User: An arginine on one of the target's strands lies beside a loop and a helical surface, and a nanobody is modelled against this site. The target is a DUF1876 domain-containing protein from Actinomycetes.

Target: MHTTTWSVEIFIGEHEDHTHAEARLTTAKSGRELSGEGTARRNPSDPDVPEIGDELATARALSDLAHKLLETAADDIGSMTHERVHLYR

Starting nanobody: QVQLQESGGGLVAAGGSLRLSCAASGNTFDILGMGWYRQAPGKERELVASITFVDITYYADSVKGRFTISRDNAKNTVYLAMASLKPEDTAVYYCAASEYYSIRSPLTREELYDYWGQGTQVTVSS

How should I read what follows?

Model: The structures and binding outcomes are all computed predictions, not measurements. Numbering runs sequentially along each chain, without an antibody scheme. Each step edits the nanobody and is compared with the working design, the best so far.

User: What happens with leucine 32 to tyrosine in CDR1 and glutamate 99 to aspartate in CDR3?

Model: The pair ranks worse. Tyr32 leans more fully on target Arg60, but the shorter Asp99 trades its salt bridge to target Arg41 for a backbone hydrogen bond. Either edit could be responsible.

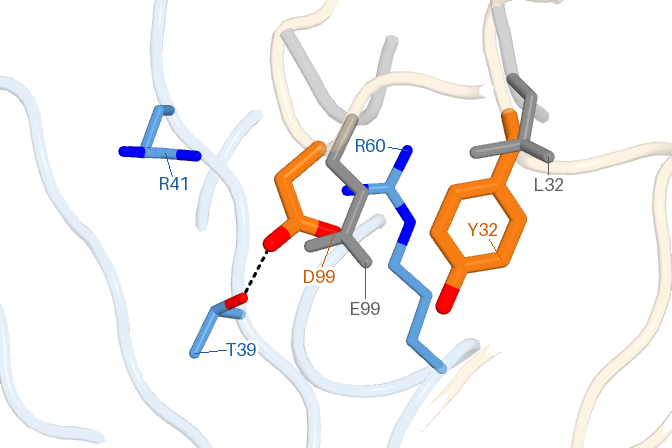
Leucine 32 to tyrosine and glutamate 99 to aspartate near target Thr39, Arg41 and Arg60, with old side chains gray, new ones orange and target residues blue. Only one of the repeated predictions is pictured each time, with dashes for its possible hydrogen bonds; a bond that most other predictions lack is treated as absent in the text.

User: And serine 102 to arginine with leucine 112 to alanine, both in CDR3?

Model: A large predicted loss, with no reliable binding geometry. Ser102 hydrogen-bonds to Asn43 in the target loop, and Leu112 rests against neighbouring Pro44. Arginine may crowd that loop, while alanine offers less nonpolar cover.

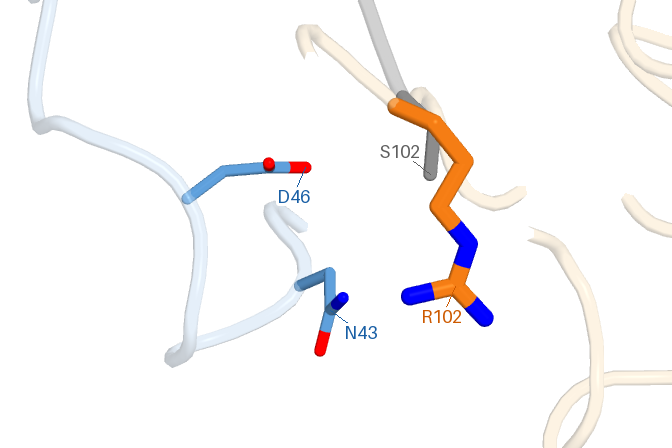
Serine 102 to arginine near target Asn43 and Asp46.

User: What about isoleucine 31 to valine and arginine 104 to phenylalanine?

Model: This is more likely to bind, by the model, and becomes the working design. Phe104 keeps the backbone bond to target Asp46 and lies against that residue as well as Pro47. In CDR1, Val31 lets go of target Arg60 while the binder's Phe29 and Asp30 engage it. Both regions may contribute.

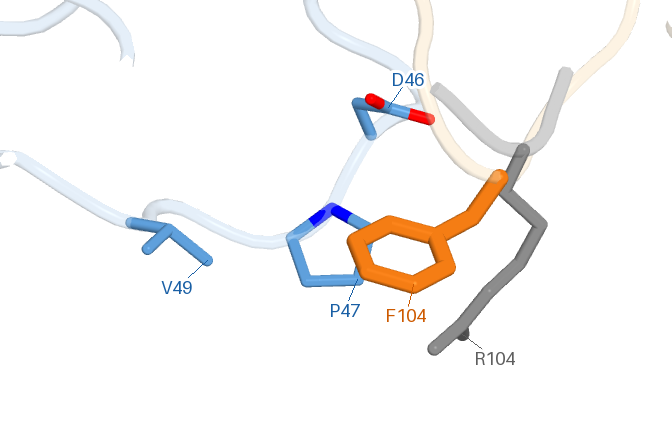
Arginine 104 to phenylalanine near target Asp46, Pro47 and Val49.

User: Within CDR1, phenylalanine 29 to tyrosine and leucine 32 to methionine?

Model: They are predicted to be tolerated, leaving the working design unchanged. Phe29 covers the target's helical Ala59, Arg60 and Ser63, and Leu32 meets Arg60, whereas both replacements only graze the helix. That suggests these contacts are secondary.

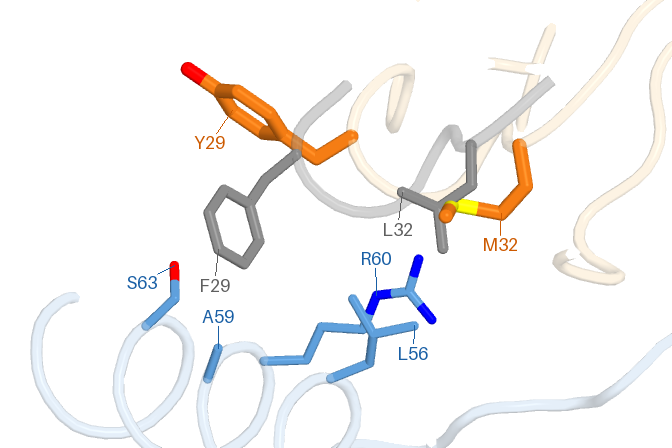
Phenylalanine 29 to tyrosine and leucine 32 to methionine near target Leu56, Ala59, Arg60 and Ser63.

User: Tyrosine 101 to tryptophan with leucine 112 to asparagine?

Model: The design ranks far worse and cannot be placed reliably. The binder's Tyr101 sits among target Ala40, Arg41, Arg42, Ile52, Gly53 and Leu56, with backbone bonds to Arg41 and Asn43. Tryptophan may overfill this pocket, and polar Asn112 may suit target Pro44 poorly.

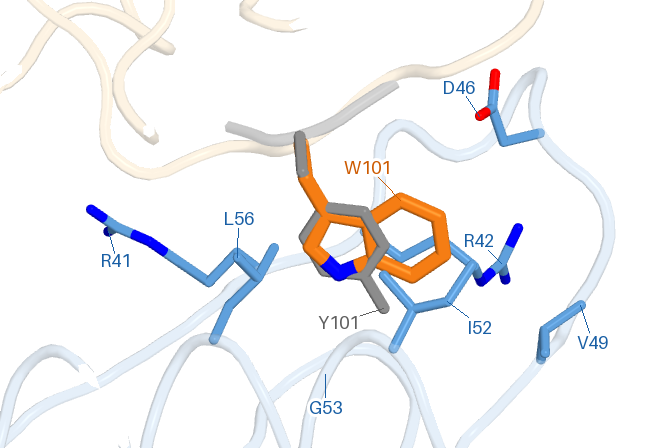
Tyrosine 101 to tryptophan near target Arg41, Arg42, Ile52, Gly53 and Leu56.

User: How about isoleucine 103 to valine and phenylalanine 104 to arginine?

Model: That is a predicted loss. Val103 preserves the contacts with target Asp46 and Ile52, but Arg104 no longer lies against Asp46, and CDR1 shifts its hold on target Arg60. Arginine is the likelier cause, though it is not isolated.

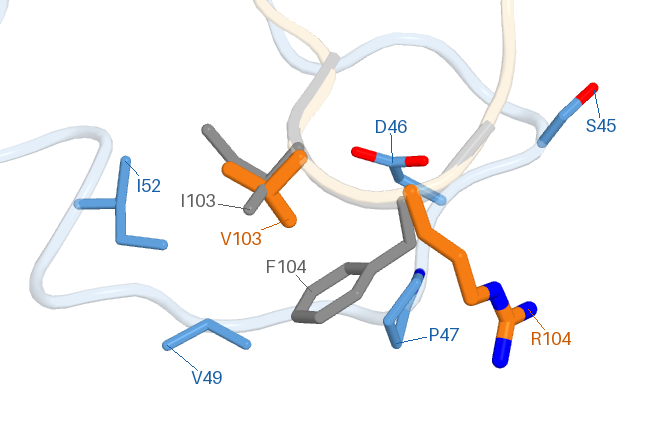
Isoleucine 103 to valine and phenylalanine 104 to arginine near target Asp46, Pro47 and Ile52.

User: Tyrosine 101 to alanine and isoleucine 103 to threonine?

Model: These are predicted to be severely damaging, and no dependable complex emerges. Alanine would empty the ring's pocket, while threonine would put a hydroxyl beside the target's nonpolar Ile52.

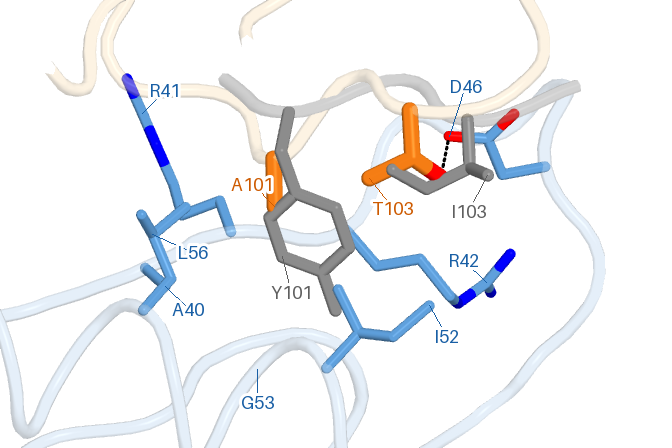
Tyrosine 101 to alanine and isoleucine 103 to threonine near target Arg41, Ile52 and Leu56.

User: What does glutamate 99 to aspartate do alongside aspartate 114 to tyrosine?

Model: The ranking holds about level, so neither is kept. Asp99 retains the salt bridge to target Arg41 here but loses the backbone bond to Arg60. Tyr114 gives up its own bridge to Arg41, which therefore seems dispensable.

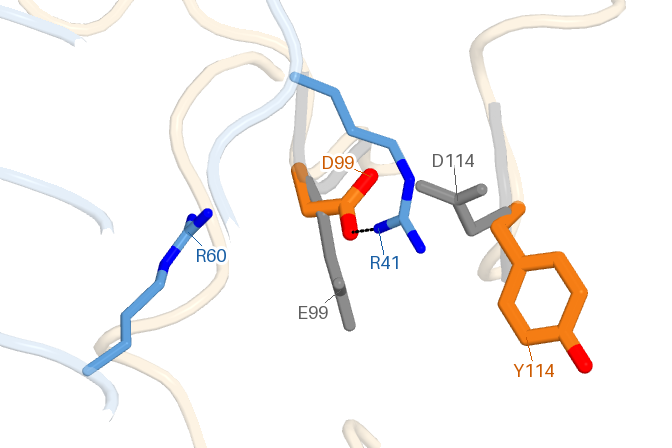
Glutamate 99 to aspartate and aspartate 114 to tyrosine near target Arg41 and Arg60.

User: Leucine 107 to glutamate and leucine 112 to serine?

Model: By the model, binding becomes much less likely. Both leucines cover target Asn43, and Leu112 also covers Pro44. Glu107 makes a hydrogen bond to Asn43 instead, Ser112 leaves the loop, and CDR1 loses helix contacts. The new bond apparently cannot replace nonpolar cover.

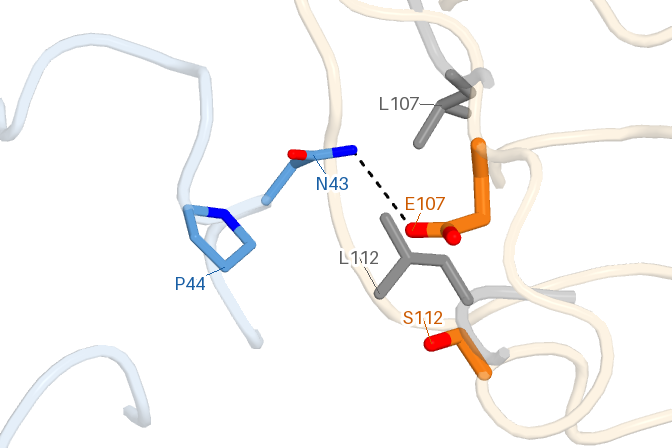
Leucine 107 to glutamate and leucine 112 to serine near target Asn43 and Pro44.

User: Serine 102 to histidine with leucine 107 to glutamine?

Model: This ranks far worse, and its position on the target is uncertain. Both original residues touch target Asn43, so crowding by histidine or the loss of leucine's nonpolar surface could explain it.

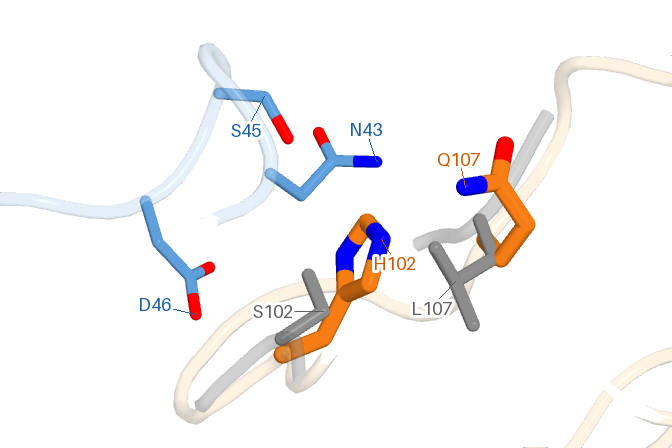
Serine 102 to histidine and leucine 107 to glutamine near target Asn43, Ser45 and Asp46.

User: And isoleucine 103 to valine with phenylalanine 104 to isoleucine?

Model: There is no clear predicted change, and the working design stays. Both backbone bonds to target Asp46 survive, as do contacts with its Ile52 and Pro47. With Val103 present, isoleucine thus fares better than arginine at 104, although the two make the same contacts.

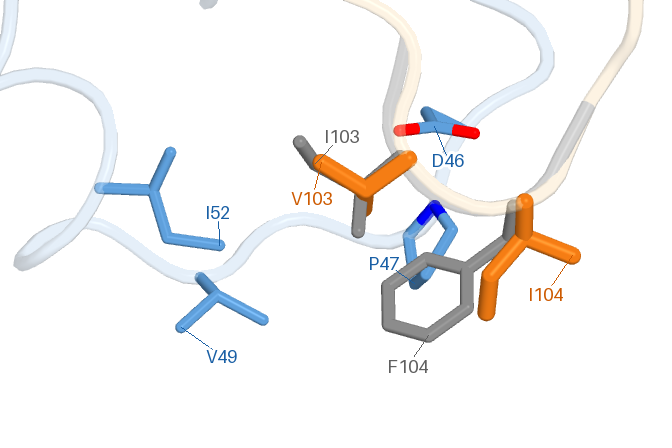
Isoleucine 103 to valine and phenylalanine 104 to isoleucine near target Asp46, Pro47 and Ile52.

User: Aspartate 30 to asparagine and phenylalanine 104 to glycine?

Model: The pair is predicted to be tolerated but is not adopted. Asn30 replaces the salt bridge to target Arg60 with a hydrogen bond. Gly104 loses target Pro47 yet keeps the backbone bond to Asp46, while the binder's Ile103 gains contact with target Asp46 and Val49, perhaps compensating.

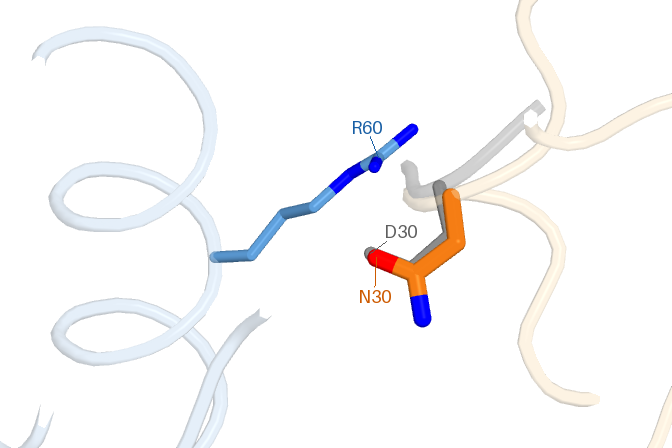
Aspartate 30 to asparagine near target Arg60.

User: Tyrosine 100 to threonine with tyrosine 101 to arginine?

Model: The predicted loss is large, with no trustworthy placement. Threonine removes a ring lying against target Arg41, and arginine would bring positive charge into a largely nonpolar pocket bordered by target arginines.

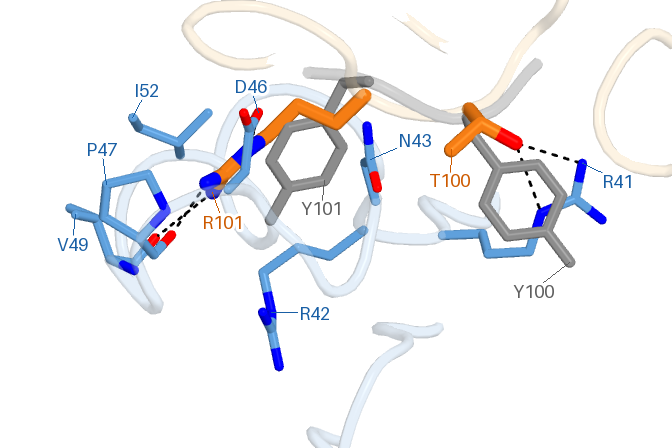
Tyrosine 100 to threonine and tyrosine 101 to arginine near target Arg41, Arg42 and Ile52.

User: Tyrosine 101 to asparagine and isoleucine 103 to leucine?

Model: The model finds this far less likely to bind and leaves the complex unresolved. Asparagine is probably too small and polar for the pocket, though leucine's different branching beside target Ile52 may also matter.

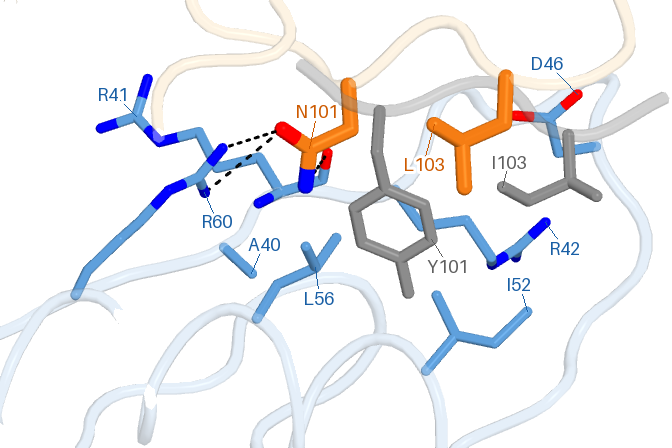
Tyrosine 101 to asparagine and isoleucine 103 to leucine near target Arg41, Ile52 and Leu56.

User: Phenylalanine 104 to proline with leucine 112 to alanine?

Model: They rank far worse, without a settled arrangement. Proline lacks a backbone NH and restricts the chain, which could disrupt bonding to target Asp46. Alanine again strips cover from target Asn43 and Pro44.

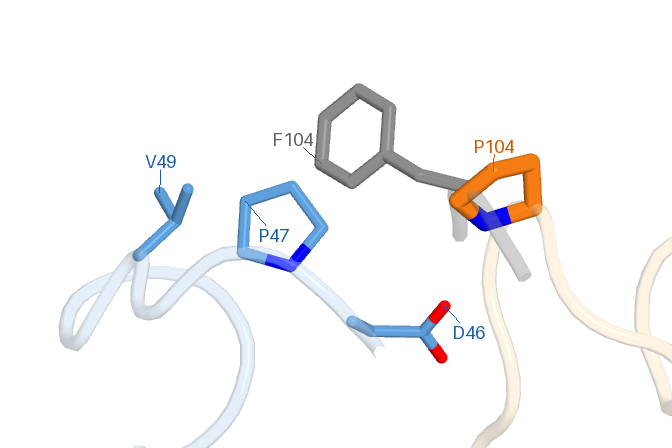
Phenylalanine 104 to proline near target Asp46, Pro47 and Val49.

User: Tyrosine 101 to phenylalanine and isoleucine 103 to valine?

Model: This ranks about the same and is not carried forward. Val103 keeps its contacts, and Phe101 fills the same pocket, losing only the hydrogen bond to target Gly53. The ring appears to matter more than its hydroxyl.

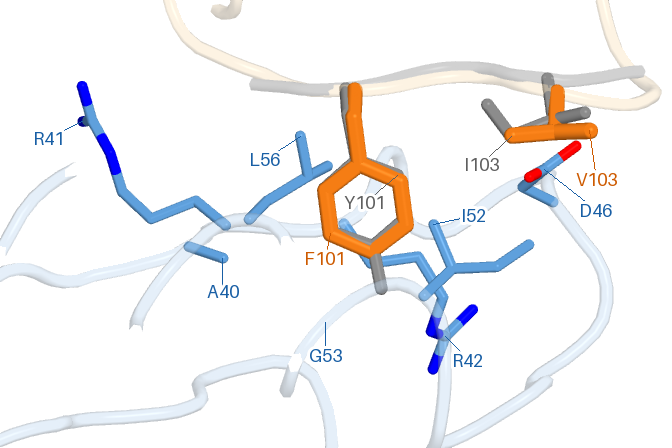
Tyrosine 101 to phenylalanine and isoleucine 103 to valine near target Ile52, Gly53 and Leu56.

User: Aspartate 30 to valine with serine 102 to histidine?

Model: A heavy predicted loss, with no convincing fit. Valine cannot form Asp30's salt bridge to target Arg60, but asparagine managed without it. Suspicion falls more on histidine, since each larger residue at 102, beside target Asn43, accompanies a steep drop.

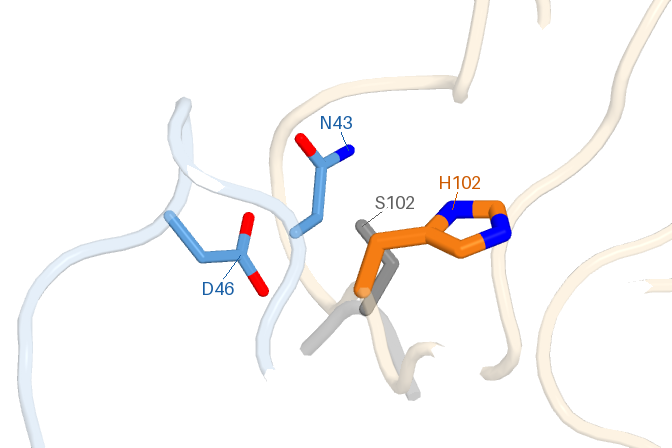
Serine 102 to histidine near target Asn43 and Asp46.

User: Glutamate 99 to tyrosine and isoleucine 103 to valine?

Model: These are predicted to be advantageous, and both enter the working design. Tyr99 lies against target Thr39, Arg41 and Arg60 and hydrogen-bonds to Thr39 and Arg60. Salt bridges from binder positions 30, 99 and 114 disappear. Val103 keeps isoleucine's contacts, so the ring's broader fit is the probable source.

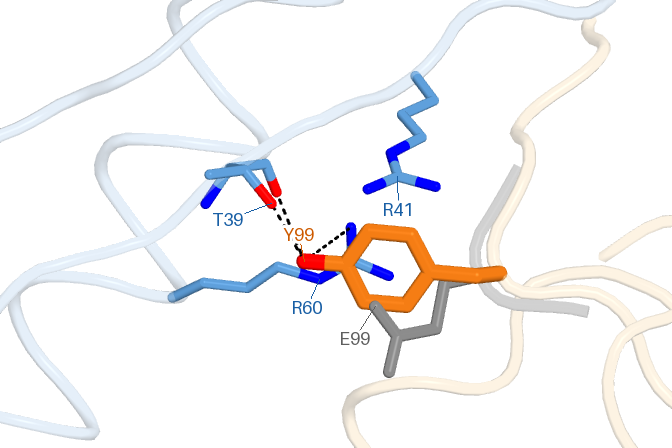
Glutamate 99 to tyrosine near target Thr39, Arg41 and Arg60.

User: Methionine 34 to asparagine and serine 105 to leucine?

Model: A predicted gain, and both are kept. Leu105 gives up serine's side-chain hydrogen bonds to target Ser45 and Asp46, but keeps the backbone bond to Asp46 and spans Ser45 and Pro47. That added cover may help. Position 34 in CDR1 makes no lasting target contact either way, so its role is unexplained.

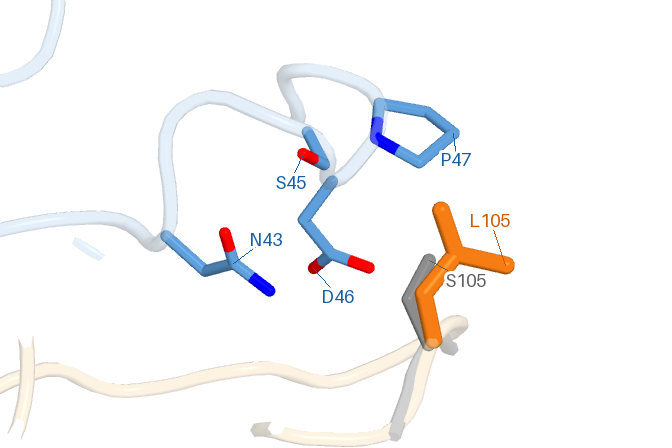
Serine 105 to leucine near target Ser45, Asp46 and Pro47.

User: Which design comes out best overall?

Model: The one just reached, which ranks far above the start and has a confidently predicted interface. It carries Val31, Asn34, Tyr99, Val103, Phe104 and Leu105.

Final nanobody: QVQLQESGGGLVAAGGSLRLSCAASGNTFDVLGNGWYRQAPGKERELVASITFVDITYYADSVKGRFTISRDNAKNTVYLAMASLKPEDTAVYYCAASYYYSVFLPLTREELYDYWGQGTQVTVSS

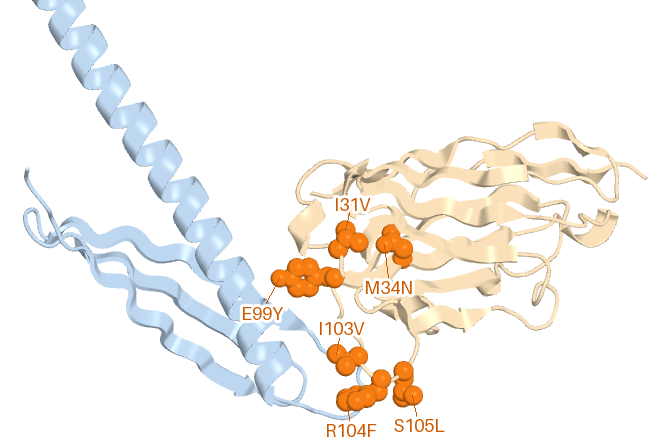
The whole final complex, with the target pale blue, the binder pale orange and side chains that differ from the start as orange spheres.

User: What does this target want from a binder?

Model: The predictions favor a CDR3 with tyrosine or phenylalanine at 101, filling the pocket between the target's strand and Ile52, Gly53 and Leu56. They also favor tyrosine at 99, spanning target Thr39, Arg41 and Arg60, over an acidic residue. CDR1's contacts with that Arg60 look more adaptable.

Along the target loop, they favor small Ser102, isoleucine or valine at 103, an uncharged residue such as phenylalanine at 104, and leucines at 105, 107 and 112, with backbone bonds to target Asn43 and Asp46 preserved.

They argue against other shapes at 101, bulk at 102, proline or arginine at 104, and small or polar replacements at 107 and 112. Because edits come in pairs, these individual preferences remain inferences.